Minibinder design against a Coniophora puteana tautomerase domain protein

The target is a tautomerase cis-CaaD-like domain-containing protein from the fungus Coniophora puteana. The site is a mostly helical surface with adjoining loops, where nonpolar side chains lie among charged ones.

Target sequence: MPAYEVEHICSLSESQKDEIAAAITKIHCSLFKAAPVFVNVRFTDISIHHTYVAGRKSKNNRIFANLRWGPERTSSQIDDLCNSIIAEWKKIVGGEGDKSMNSIFVLGNIIGGIEHGFSVPQAGHDREWAAQNLPAFKKLAEEGNQDYQVLVDAIEGGHAFR

Starting binder, 91 residues: GFAWYELTFEYEGEEWDADVLIDEDDDDDDGKPERVLAFPDGDDEDKPAPLVLLELHDDDDDEDERDITAYAVARNDIDVKVEIPATLRRV

The two are predicted to dock like this:
Amino acid sequence: MPAYEVEHICSLSESQKDEIAAAITKIHCSLFKAAPVFVNVRFTDISIHHTYVAGRKSKNNRIFANLRWGPERTSSQIDDLCNSIIAEWKKIVGGEGDKSMNSIFVLGNIIGGIEHGFSVPQAGHDREWAAQNLPAFKKLAEEGNQDYQVLVDAIEGGHAFR
Amino acid sequence: GFAWYELTFEYEGEEWDADVLIDEDDDDDDGKPERVLAFPDGDDEDKPAPLVLLELHDDDDDEDERDITAYAVARNDIDVKVEIPATLRRV
Repeated sequence: MPAYEVEHICSLSESQKDEIAAAITKIHCSLFKAAPVFVNVRFTDISIHHTYVAGRKSKNNRIFANLRWGPERTSSQIDDLCNSIIAEWKKIVGGEGDKSMNSIFVLGNIIGGIEHGFSVPQAGHDREWAAQNLPAFKKLAEEGNQDYQVLVDAIEGGHAFR
Repeated sequence: GFAWYELTFEYEGEEWDADVLIDEDDDDDDGKPERVLAFPDGDDEDKPAPLVLLELHDDDDDEDERDITAYAVARNDIDVKVEIPATLRRV
């Protein structure tokens, strides 16, 4: 369900993008009890765009984290998300100058949708949604889709969507 | 691919657990152990759960329990850390 938009001024290799996307996926799923198949990450090279901070031209990497809204999401969880992503970014890319991750903005703007043919549940309805769709997820896993095997294991083991 | 693990650890005299997603195909070639963050659920009326950093050591595919070092970390700086006793098991 989440959609992460990574805007980068600095040059990123394909390997760095792969590592960043994997890191965001692991952090999001462990923190919010989700599954990789529903985590979306996109990279946009903004090096040719004009960006401003404090009214002056600036070289800023930034992330917009589009999440479902819910009152159960605490500021501590949001801080953990942002600080954890920044820590991984420092490791993979760097922490100085035009390589640093300057800002992460978390947007509670996903109020619904369709993902992989499944409706996106309202925040707080994950358990019911998982139970209703589990037979379809199992069918996909049995057909050899490993992303759905990870999802089924998460639901049946009580690790996600509870 | 990704797999789920169960972390149990002790912090400040209390036992905690967390569900952790780990990429079993993610081999770092820089000679450093793979690092993974864990976010235990807080059931504490007065305290949030601690943030935990895991260093994953040699991968033994025949064992469910991973060889790890675990740290309770400062939420605003994961380099500020204290080693804690922990067990990480594949589910």

All structures here are predicted, and every change in binding is computed from them rather than measured. At the start, binder F2, W4 and L21 cover the area around target C29 and P36, while binder F39 rests against target I27, S30, L31 and D80. Salt bridges reach target K26, K33, D80 and R162. Each design modifies the working design, meaning the best so far, and all changes are to binder residues.

The first design combines W4Y, R35P, D41M and R75H, and predicted affinity decreases sharply. No reliable bound structure emerges. D41M and R75H remove charges that paired with target K33, R162 and D80, and proline may distort strand 3, but these possible causes cannot be separated.

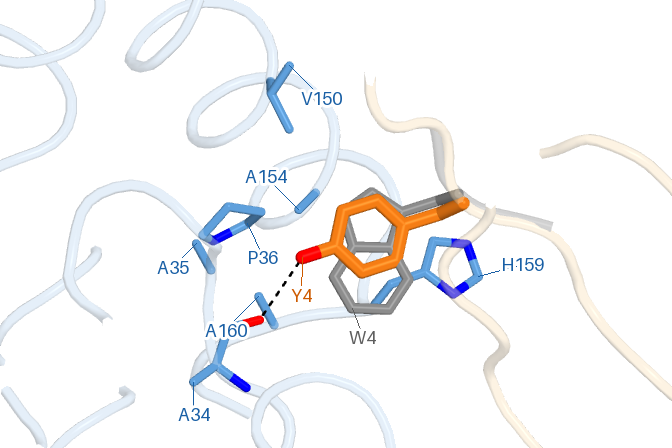
W4Y is shown near target P36, V150, A154 and H159, with the old side chain gray, the new one orange and target residues blue. These views use one predicted model apiece and draw its polar contacts as dashes; the text follows the consensus of the predictions, so the two can differ.

F2W, R75M and V91R together are computed to be unfavorable. The binder's placement is uncertain, so only the old contacts offer clues. Methionine cannot keep the salt bridge from binder R75 to target D80, and V91R puts a charge where valine touched target H159.

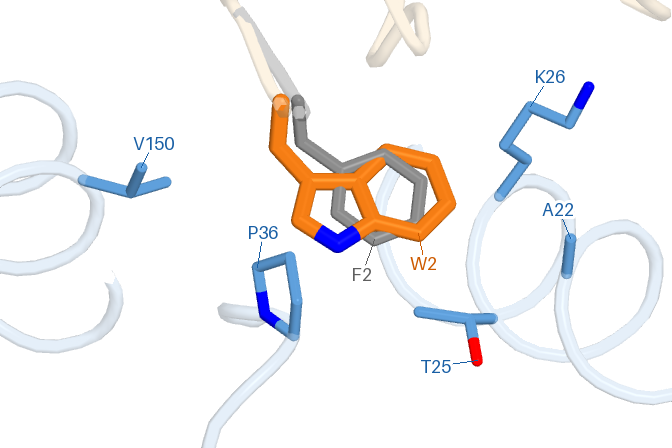
F2W is shown with target A22, T25, K26 and P36.

With L21M, L37V, D41R and V91I, predicted affinity is about unchanged, and the starting binder stays. Binder M21 adds contact with target K26, while the shorter V37 only grazes target S84. Binder R41 loses the salt bridges to target K33 and R162 and sits near the latter's positive charge. Gains and losses may cancel.

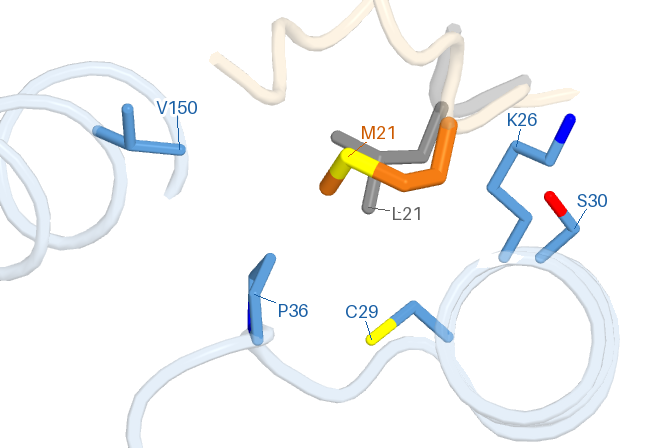
L21M is shown with target K26, C29, S30 and P36.

A design carrying F2L, L21Y, D23E and F39Y underperforms in silico. It yields no dependable binding mode. Leucine may cover target T25, K26 and P36 less well than phenylalanine, and the hydroxyl of binder Y39 may fit poorly beside nonpolar target I27 and L31.

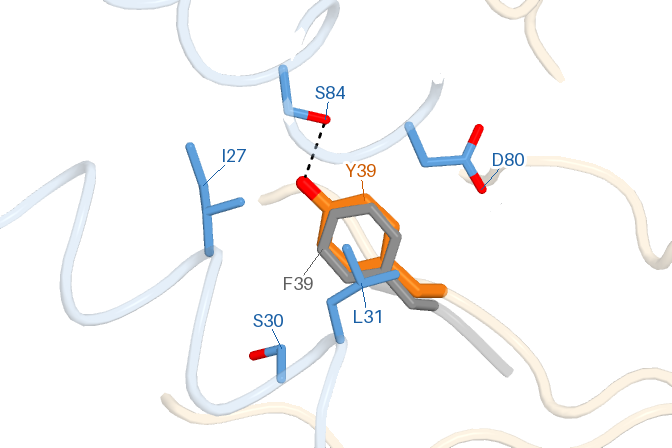
F39Y is shown with target I27, S30, L31 and D80.

L37I alone is expected to enhance affinity and enters the working design. Both side chains lie against target S84 from strand 3. Elsewhere, binder R35 gains a salt bridge to target E88, and binder W4 and L51 meet target S30 and D80, respectively. Isoleucine branches near the backbone, which suits strands and may help seat the sheet.

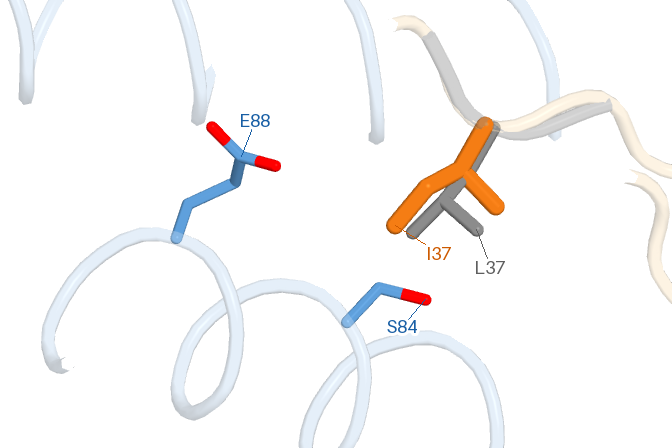
L37I is shown with target S84 and E88.

The combination of F2W, W4L and L21W is computed to be favorable and is carried forward. On strand 2, binder W21 keeps leucine's contacts with target C29 and P36 and extends to A35, V150 and A154. On strand 1, binder W2 adds target A22, while the smaller L4 gives up target C29 and S30. Position 4 plausibly makes room for the broad ring at 21 to cover this nonpolar patch, though no single change can be credited.

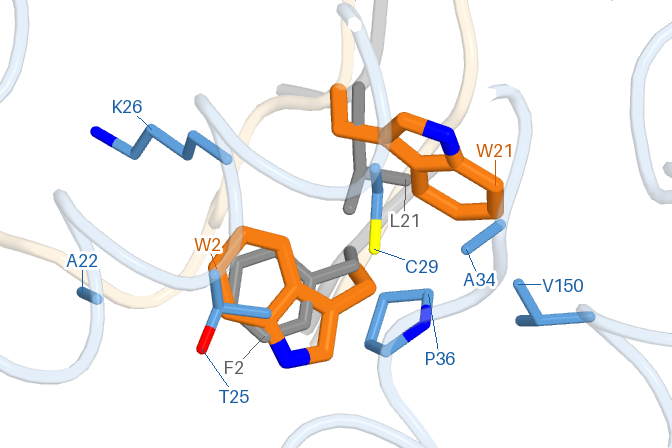
L21W and F2W are shown with target A22, K26, C29, P36 and V150.

With D17E, D26Q, R35T and I78F, predicted affinity increases, and all four are kept. Binder T35 hydrogen bonds to target K91, which arginine only brushed. In a binder loop, F78 lies against target S84 and A87, where isoleucine made little contact. These two seem the likelier contributors, since binder E17 and Q26 have no lasting contact with the target.

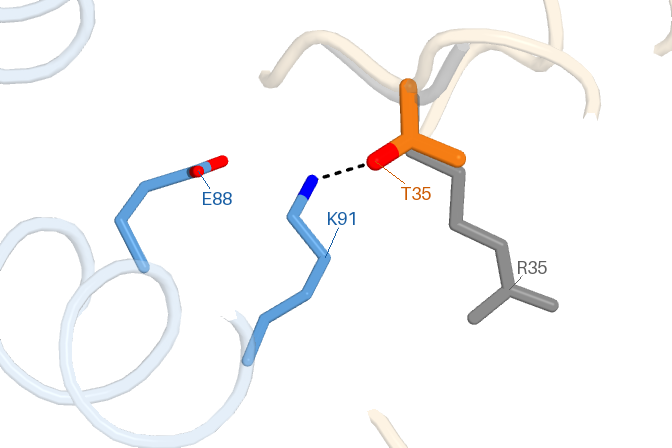
R35T is shown with target E88 and K91.

N76Q is predicted to be harmless but brings no gain and is not kept. This loop asparagine only skims target N83, and glutamine finds no steady partner, so little appears to be at stake.

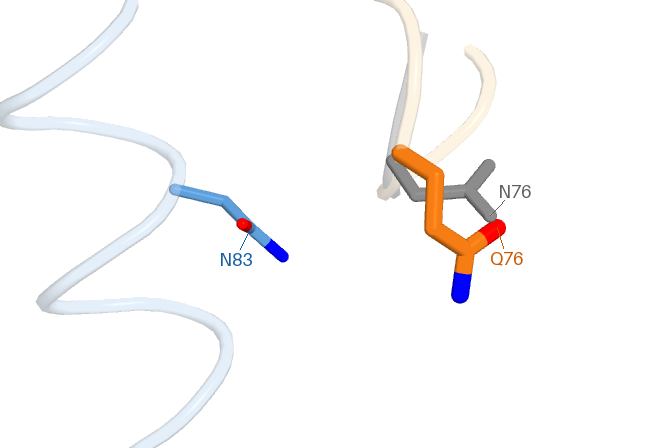
N76Q is shown with target N83.

L4T, W21F, T35Y and R75H are together expected to reduce affinity. Binder T4 loses target A154, and the smaller ring of F21 no longer reaches target V150. Binder Y35 drops the hydrogen bond to target K91, while H75 trades the salt bridge with target D80 for a hydrogen bond. Any of these losses could contribute.

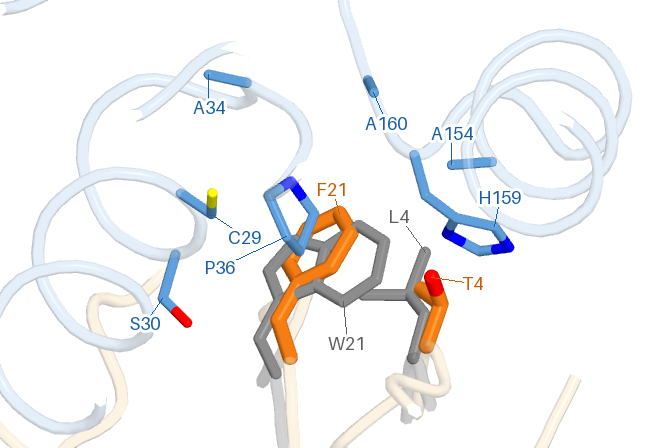
W21F and L4T are shown with target C29, P36, A154 and H159.

The design with E6N, W21M, E34Y and N76L is computed to be unfavorable. Binder M21 retains target C29, P36 and V150 but loses A154. Binder Y34 still touches target K26, without glutamate's salt bridge. Binder positions 6 and 76 had only marginal contact, so the lost ring and charge pair are the more likely causes.

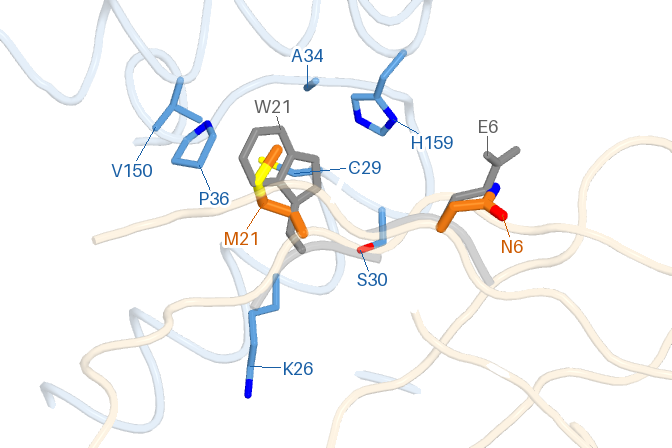
W21M and E6N are shown with target C29, P36, V150 and H159.

Predicted affinity decreases with E6D, D19H, R75D and V91I. Binder H19 preserves the hydrogen bond to target H159 but not the salt bridge to target K33. R75D removes both the salt bridge to target D80 and the backbone hydrogen bond to target N83. A short, negative side chain probably suits this acidic spot poorly.

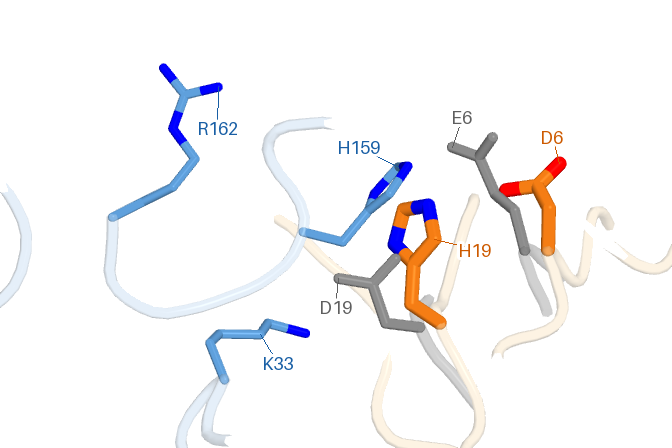
D19H and E6D are shown with target K33, H159 and R162.

D64G is computed to be neutral and is left out. Neither aspartate nor glycine at this loop position makes sustained contact with the target, which fits the outcome.

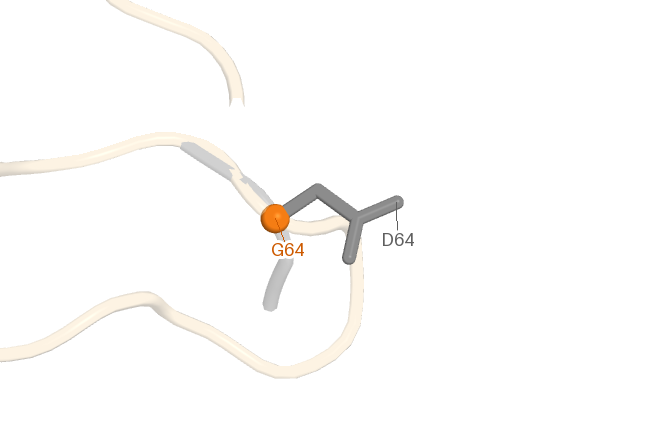
D64G is shown with no target residue close enough to draw.

A design with L4I, D41E, E45P and H57Y outperforms in silico and becomes the working design. Binder I4 still touches target A154 and H159, and E41 keeps the salt bridges to target K33 and R162. Binder P45 and Y57 have no steady target partners, so the changed residues' own contacts do not explain the gain. A subtle repositioning may contribute, as binder K32 now pairs with target E19, and binder P33 and T35 gain backbone hydrogen bonds to target K91 and K26, respectively. Some contacts also lapse, including the salt bridge from binder D19 to target K33.

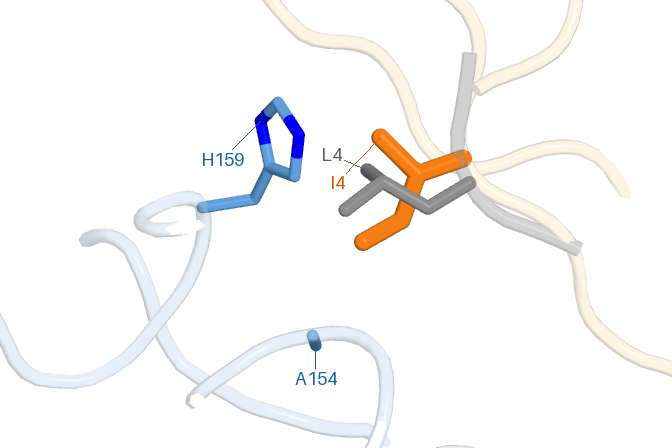
L4I is shown with target A154 and H159.

W21L, T35L, R75K and F78P together are predicted to be strongly harmful. The complex cannot be modelled with confidence. The changes remove the large ring over target C29 and P36, the hydroxyl near target K91 and the ring against target N83, S84 and A87. Weakening several parts of the interface at once may account for the large drop.

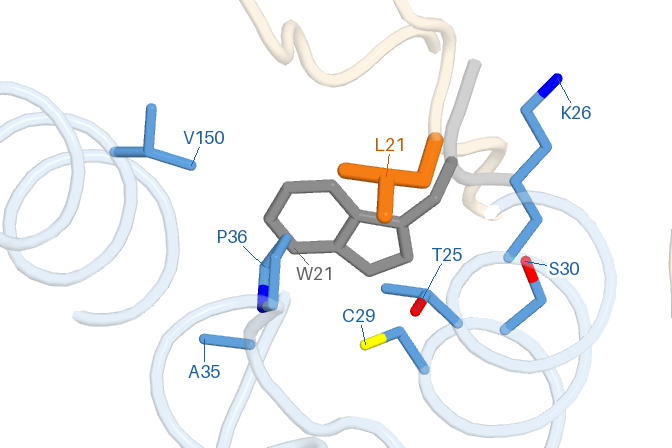
W21L is shown with target K26, C29, A35, P36 and V150.

The set T35F, I37L and E83K underperforms in silico. Binder F35 lies against target A87, E88 and K91 but loses threonine's hydrogen bonds, suggesting that bulk is a poor substitute for them. Binder L37 keeps target S84 and loses target I27. Binder position 83 has no stable contact before or after.

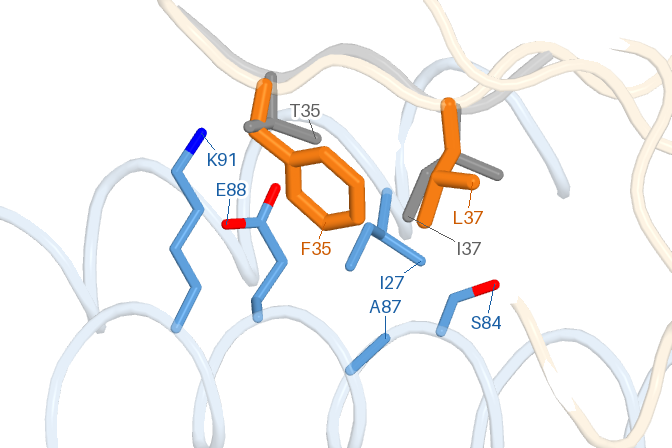
T35F and I37L are shown with target I27, S84, A87, E88 and K91.

W21L by itself is expected to reduce affinity. Leucine keeps target K26, C29 and P36 and adds T25, but loses A35, V150, A154 and the hydrogen bond to the A34 backbone. This isolates the value of tryptophan, probably its reach and its ring NH. The drop is smaller than when T35L, R75K and F78P accompany W21L, implying that those changes collectively add harm.

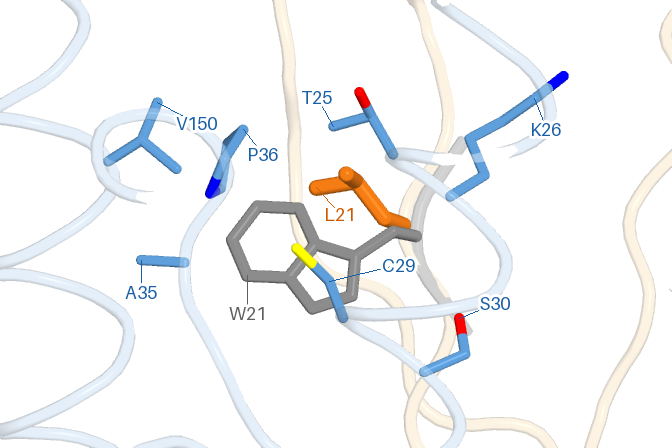
W21L is shown with target T25, C29, A35, P36 and V150.

The best design overall is the one formed by adding L4I, D41E, E45P and H57Y, and its predicted affinity is far above that of the starting binder. Relative to the start, it carries F2W, W4I, D17E, L21W, D26Q, R35T, L37I, D41E, E45P, H57Y and I78F, and its interface is predicted with confidence.

Final sequence: GWAIYELTFEYEGEEWEADVWIDEDQDDDDGKPETVIAFPEGDDPDKPAPLVLLELYDDDDDEDERDITAYAVARNDFDVKVEIPATLRRV

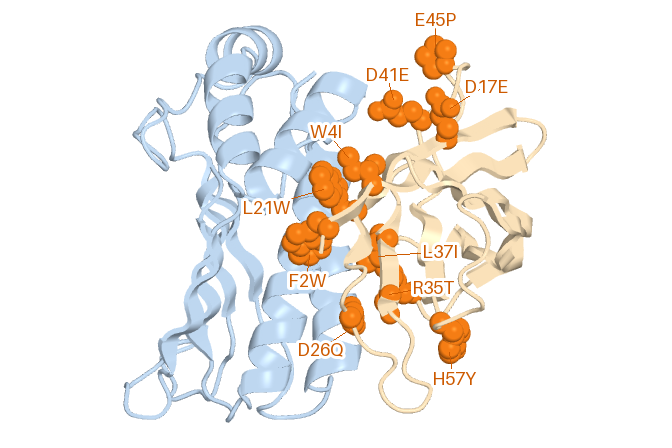
The whole final complex is shown with the target pale blue, the binder pale orange and side chains that differ from the start as orange spheres.

The predictions favor a binder that covers the nonpolar patch at target C29, A35, P36, V150 and A154 with tryptophan at position 21, and meets target I27 and S84 with isoleucine at position 37. Single changes support both choices. The favored design also has aromatic side chains at binder positions 2, 39 and 78, an aliphatic one at 4, and threonine at 35 to hydrogen bond with target K91, though the evidence for these comes from contacts and grouped changes.

Around this core, the predictions favor complementary charges: binder R75 against target D80, binder E34 against target K26, and an acidic residue at binder 41 against target K33 and R162. They argue against shrinking binder W21 and, less directly, against bulky hydrophobic residues at 35, loss of the positive charge at 75, and proline at 35 or 78.